Designing a nanobody against a DUF86 domain-containing protein

Our target is a DUF86 domain-containing protein, or possibly one domain of it. The site is a largely helical surface where hydrophobic side chains lie among acidic ones. Every structure and binding effect we discuss is a computational prediction, not a measurement.

The target sequence: MSRDKAFLRHILDEVKFLNNQFKGLELHELMEDEVLKRACVRSLEVIGEAVKNLSETFKRGHPEIEWRKIAGLRDKLIHHYFGVDWDIVWDIIRNKIPDLEEKIRRLIEEEF

The starting nanobody: QVQLQESGGGLVQPGGSLRLSCAASGFTVDNALLSWVRQAPGEGREWVSFIMGIRGTTYYADSVKGRFTIARDNVKNTLYLLMDSLKSDDTAVYYCAKFSNDGYGNAEWYWGQGTQVTVSS

Numbering runs sequentially along each chain, without an antibody scheme. At the start, the binder's CDR2 loop covers target L27, H28 and the stretch around D87, while CDR1 and CDR3 lie around target M31 to E34. Each mutant is built on, and compared with, the best design so far, which we call the template.

1. We begin with F50S+G105N. In CDR2, F50 rests against target L27 and H28, while G105 in CDR3 grazes target E34. In this mutant, predicted recognition of the target is far poorer than in the template. No reliable pose emerges. A plausible cause is that little serine cannot cover the surface the ring did, though either swap could contribute.

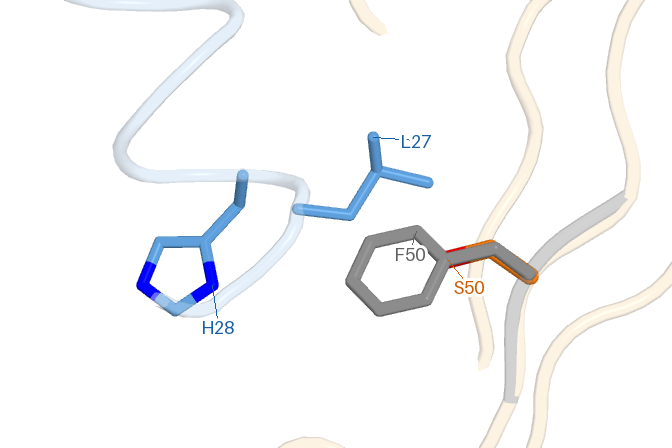
F50S on the template's pose beside target L27 and H28, with the old side chain gray, the new one orange and target residues blue. These views use one predicted model apiece and draw its polar contacts as dashes; a bond that most other predictions lack is treated as absent in the text.

2. Next is V29F+R55G+A107S+W109H. V29 in CDR1 has no lasting contact, and R55 in CDR2 forms salt bridges to target D85 and D87 and leans on I88. In CDR3, A107 brushes target E32, while W109 hydrogen-bonds to it and meets target H28. The computed consequence for complex formation is a large loss. The binder cannot be placed with confidence, perhaps because the two aspartates lose their positive partner.

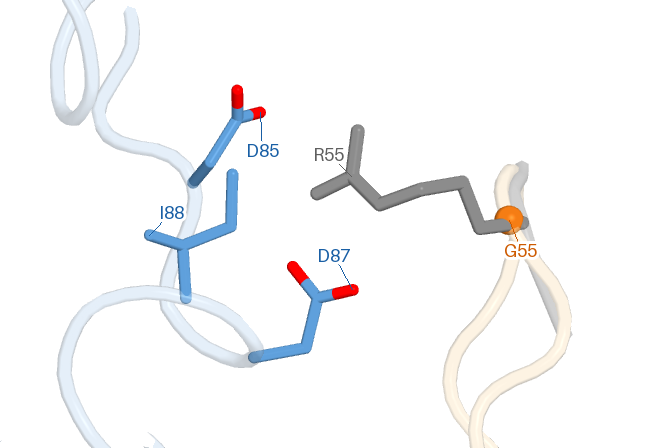
R55G on the template's pose, with target D85, D87 and I88.

3. N101Y+G105R changes two CDR3 residues near target E34: N101 hydrogen-bonds to it, and G105 just reaches it. Predicted affinity, with the template as reference, decreases sharply. We have no trustworthy pose to inspect. Arginine near a glutamate sounds attractive, but these two larger side chains may not fit together.

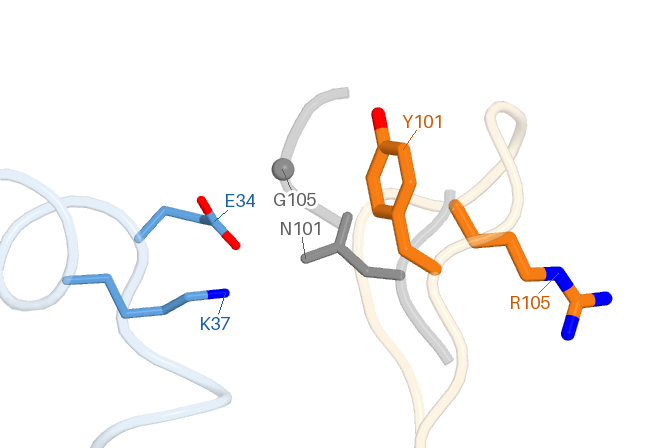
N101Y+G105R on the template's pose, with target E34 and K37.

4. A32S+A107S adds two hydroxyls. Binder A32 in CDR1 has no steady partner, and A107 skims target E32. This binder is predicted to underperform the template. Its S32 still makes no lasting contact, and S107 now grazes target E34. Such faint contacts do not explain the decline.

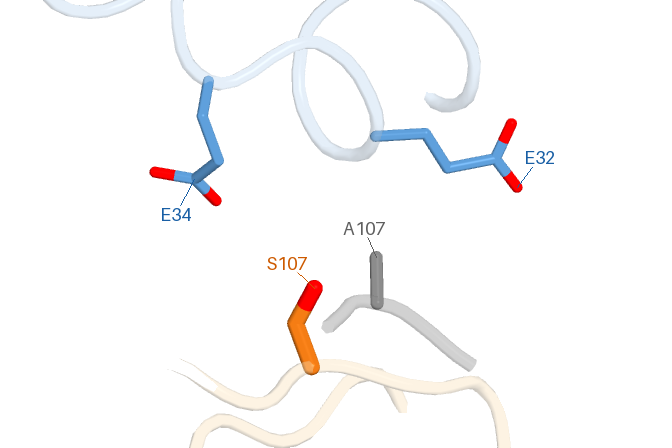
A107S beside target E32 and E34.

5. G105I+W109V enlarges the glycine near target E34 and shrinks the tryptophan that meets target H28 and E32. Modelled recognition is about equal to that of the template, which we keep. The pose shifts: I105 lies against target E34 and R38, binder Y104 reaches target I78 and V84, and binder N106 makes a backbone hydrogen bond to target K37. Meanwhile V109 scarcely reaches target E32, binder R55 leaves target I88, and binder T57 and N101 lose their hydrogen bonds. Gains and losses seem to cancel.

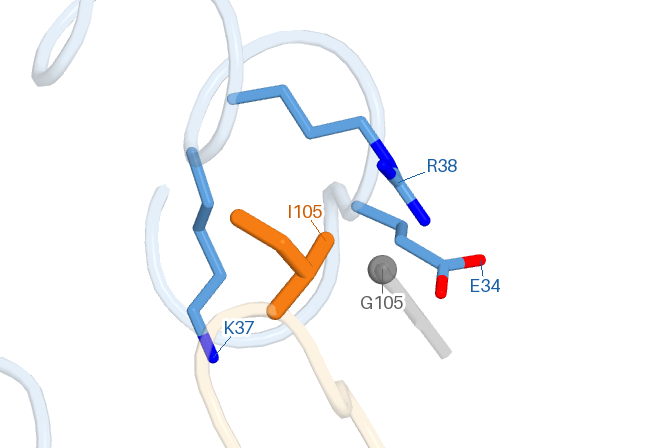
G105I with target E34, K37 and R38, the old binder overlaid on the new pose.

6. Now take L33I+F50W+R55F+Y59V. L33 in CDR1 touches target M31, F50 covers target L27 and H28, and R55 pairs with the aspartates. Y59 in CDR2 lies against target L27 and W90 and hydrogen-bonds to the D87 backbone. For complex formation, the prediction is a heavy loss. No convincing pose is found, suggesting that hydrophobic replacements are not enough when shape and charge change.

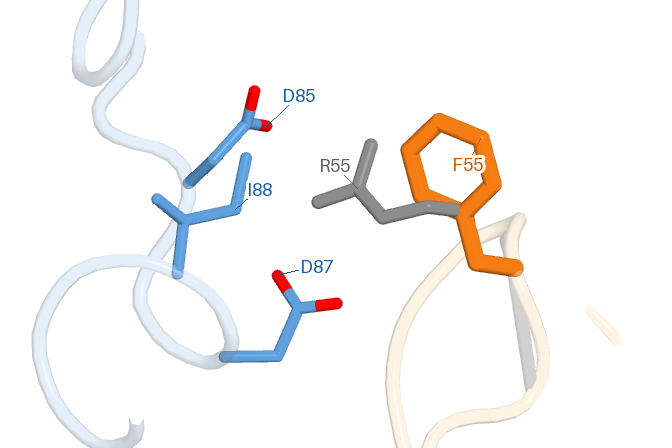
R55F on the template's pose, with target D85, D87 and I88.

7. R55G+W109H repeats half of mutant 2, replacing the arginine at target D85 and D87 and the tryptophan at target H28 and E32. Expected affinity falls far below the template's. Again the pose is unresolved, so these two swaps suffice without V29F or A107S. Since mutant 5 manages without the tryptophan, suspicion leans toward R55G.

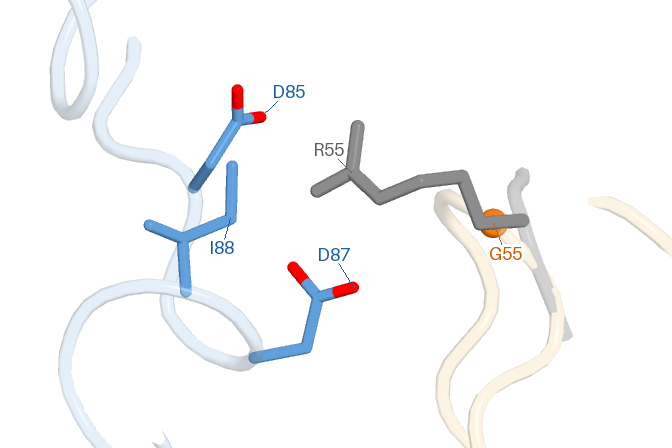
R55G overlaid on the template's pose near target D85, D87 and I88.

8. In V29F+T57S, V29 has no regular target contact, while T57 in CDR2 both touches and hydrogen-bonds to target D87. This binder outperforms the template in predicted binding. S57 keeps both interactions, as its hydroxyl allows, and F29 finds no steady partner, so the contacts do not tell us which swap helps or why. Both are carried forward in the new template.

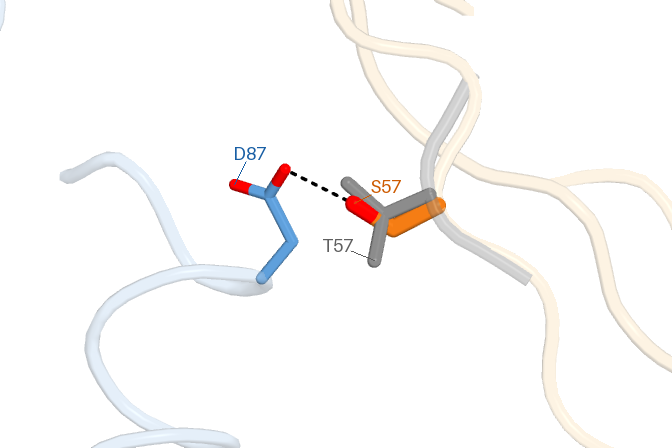
T57S beside target D87.

9. L33I+M52D+Y59R+F99M alters four packing residues. L33 and, from CDR3, F99 touch target M31. M52 in CDR2 sits against target L27, W86 and D87, and Y59 against target L27 and W90. Computed recognition is much poorer than in the template. There is no dependable pose. Charges probably suit this hydrophobic patch badly, particularly an aspartate next to target D87.

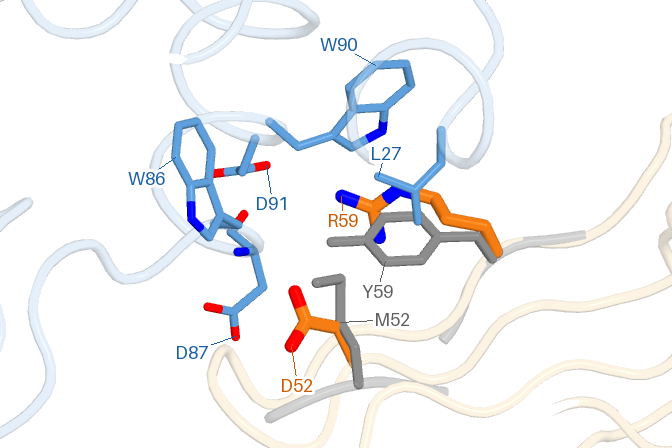
Y59R+M52D on the template's pose, with target L27, W86, D87, W90 and D91.

10. M52L+S57N+Y59F+G105V changes the three CDR2 residues spanning target L27, W86, D87 and W90, plus the glycine near target E34. The modelled effect on complex formation is a large loss. The binder's placement is uncertain. Mild as these swaps look, asparagine may not reproduce serine's hydrogen bond, though we cannot separate the four.

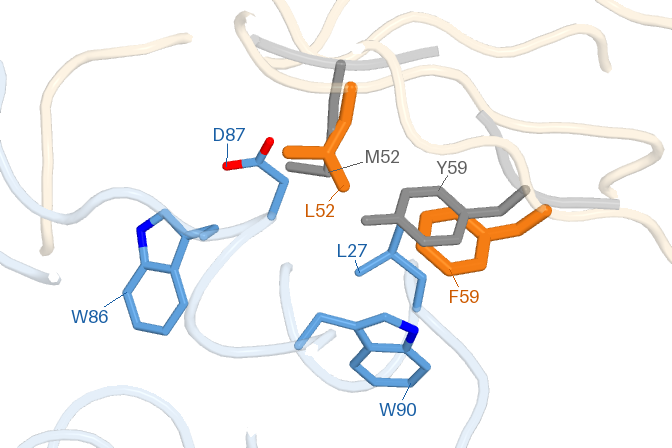
M52L+Y59F with target L27, W86, D87 and W90.

11. With M52G+S57M, we replace the methionine against target L27, W86 and D87 and the serine bonded to D87. Predicted affinity drops steeply relative to the template. No clear pose results. Glycine likely leaves a gap, and methionine has no hydroxyl to offer the aspartate.

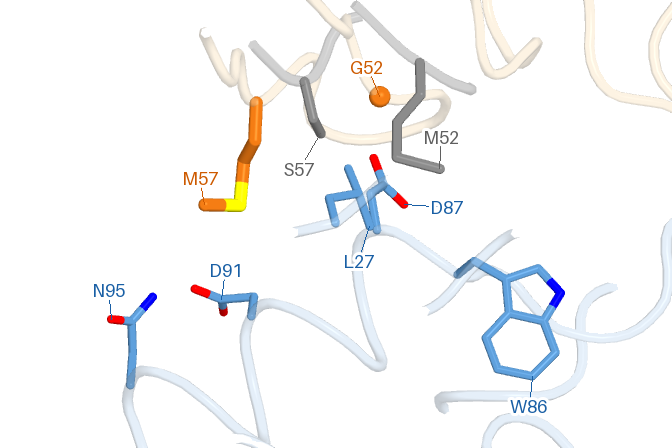
S57M+M52G with target L27, W86, D87, D91 and N95.

12. R55G+S57A concerns two partners of target D87. In this template, R55 forms a salt bridge to it and touches target I88, while S57 supplies a hydrogen bond. The mutant is expected to bind far less well than the template. It lacks a reliable pose, plausibly because neither new side chain can engage the carboxylate.

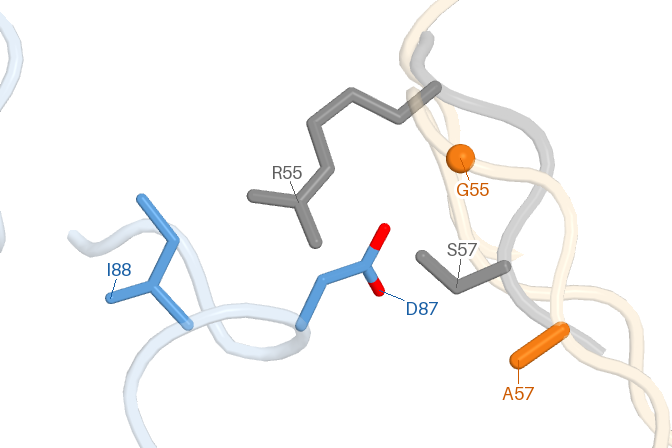
R55G+S57A with target D87 and I88.

13. M52K+N101R puts positive charges where M52 meets target L27, W86 and D87 and where N101 bonds to target E34. Recognition is predicted to be far poorer than in the template. The model settles on no pose with confidence. Despite the nearby acids, lysine's charge may be costly to bury against leucine and tryptophan.

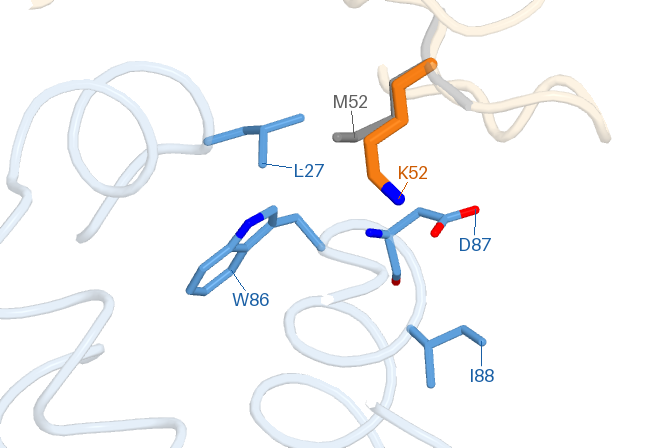
M52K on the template's pose, with target L27, W86, D87 and I88.

14. R55K+S57G returns to the salt bridge and hydrogen bond at target D87. The computed result for complex formation is a severe loss. With no credible pose, we can only infer that positive charge alone is insufficient: arginine's geometry, serine's hydroxyl or both may matter.

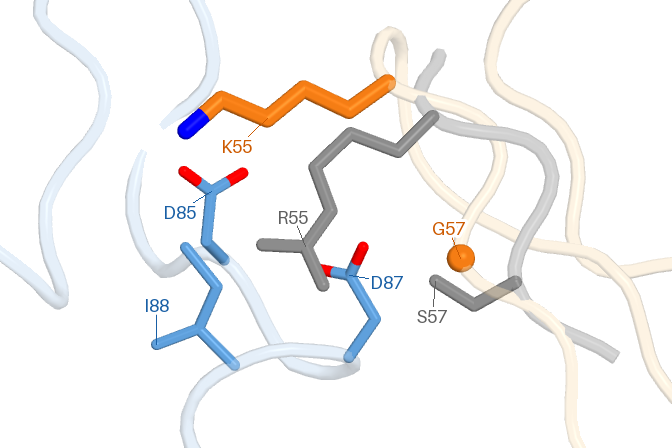
R55K+S57G with target D85, D87 and I88.

15. M52R+S57R+Y59V+F99M replaces CDR2 residues touching target L27, W86, D87 and W90, along with the ring on target M31. Modelled affinity decreases greatly against the template. The pose is again in doubt. Two arginines may crowd the area around D87, while two aromatic contacts are given up.

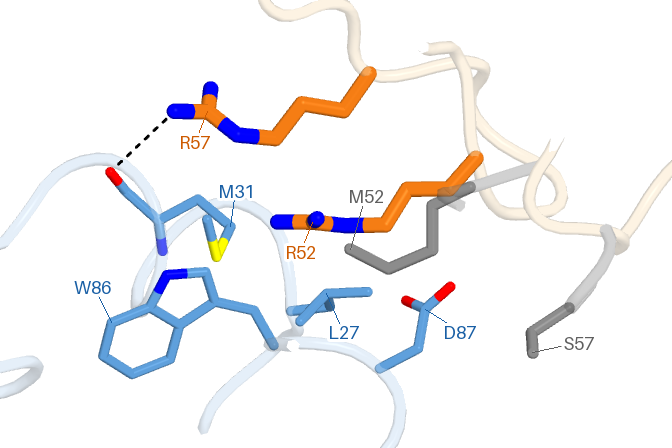
M52R+S57R with target L27, M31, W86 and D87.

16. Consider M52F+N101Q+G105Y+W109K. M52 lies against target L27, W86 and D87, N101 bonds to target E34, G105 grazes that glutamate, and W109 bonds to target E32. This binder is predicted to outperform the template. In a shifted pose, F52 keeps methionine's partners, Q101 has no steady contact, and K109 forms a salt bridge with target E32. Y105 nestles among target K37, R38, V41, V84 and W86, with a backbone hydrogen bond to K37. Binder Y104 gains target I78 and a hydrogen bond to the H80 backbone, and binder F99 reaches target E32. Broader packing and the new charge pair probably help, though no swap is isolated. All four enter the template.

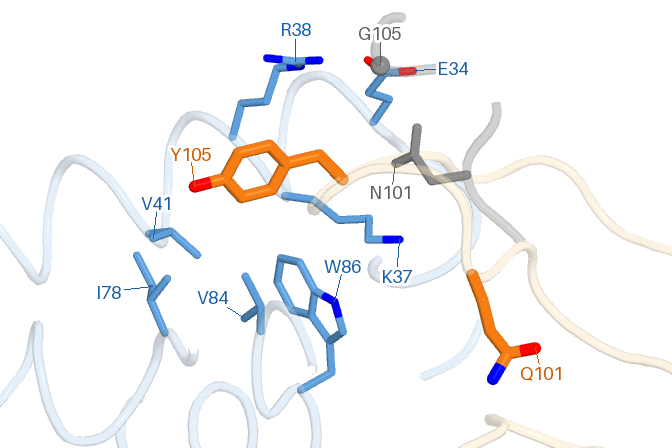
G105Y+N101Q with target E34, K37, R38, V41, I78, V84 and W86, the old binder overlaid on the new pose.

17. S57H+Y59A changes the serine bonded to target D87 and the tyrosine against target L27 and W90. Computed recognition is far poorer than in the template. No firm pose appears. Histidine may be too bulky for serine's place, and alanine too short to cover the hydrophobic pair.

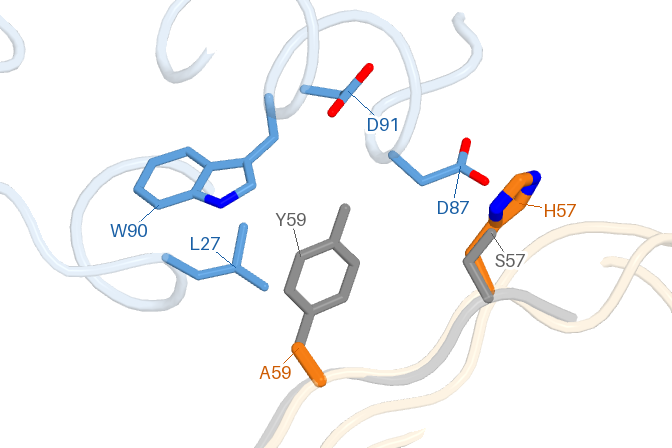
Y59A+S57H on the template's pose, with target L27, D87, W90 and D91.

18. In F50Y+Y105E, F50 starts against target L27 and H28, and Y105 among target K37, R38, V41, V84 and W86. The predicted consequence for complex formation is a large loss. The pose moves, with Y50 keeping its packing and adding hydrogen bonds to target H28, while E105 retains only the backbone bond to target K37. Binder Y104 loses target I78 and H80, and S57 no longer presses on target D87, although binder F99 and G103 gain contacts. Losing the ring at 105 likely outweighs the added bonds.

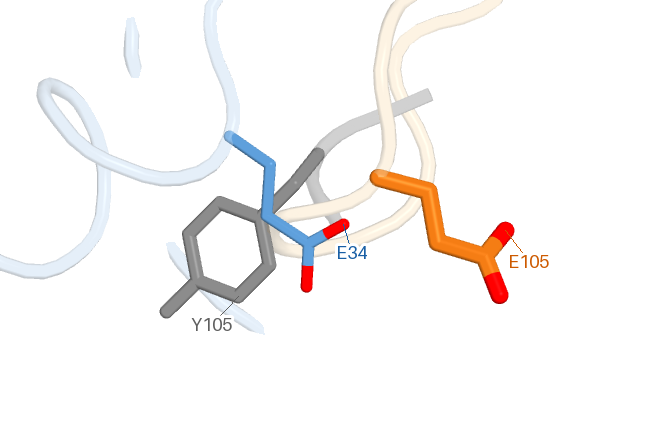
Y105E with target E34, the old binder overlaid on the new pose.

The best design overall is mutant 16, which carries V29F+M52F+T57S+N101Q+G105Y+W109K. Its predicted binding is far better than the starting nanobody's, and its interface is modelled with moderate confidence.

Its sequence: QVQLQESGGGLVQPGGSLRLSCAASGFTFDNALLSWVRQAPGEGREWVSFIFGIRGSTYYADSVKGRFTIARDNVKNTLYLLMDSLKSDDTAVYYCAKFSQDGYYNAEKYWGQGTQVTVSS

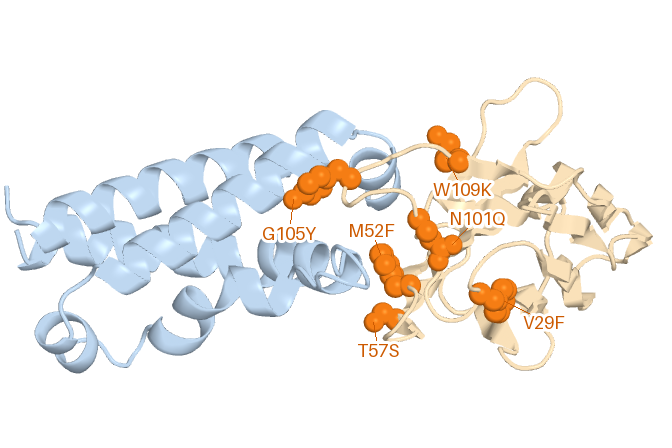
The final complex, with the target pale blue, the binder pale orange and side chains that differ from the start as orange spheres.

So what does this target want? In CDR2, the predictions favor aromatic residues, F50, F52 and Y59, over target L27, H28, W86 and W90. Beside them, they favor arginine at 55 and a small hydroxyl side chain at 57, both engaging target D87. Binder L33 and F99 give target M31 hydrophobic cover, and framework W47 rests on target H28 and E32.

In CDR3, they favor tyrosines at 104 and 105, the first against target I78, G83 and V84 and the second in the patch around target V41 and W86, with lysine at 109 facing target E32.

They disfavor designs that put a charge or glycine at 52, remove the ring at 50, 59 or 105, or strip target D87 of its partners. Because the swaps always come in groups, these preferences for individual positions remain inferences.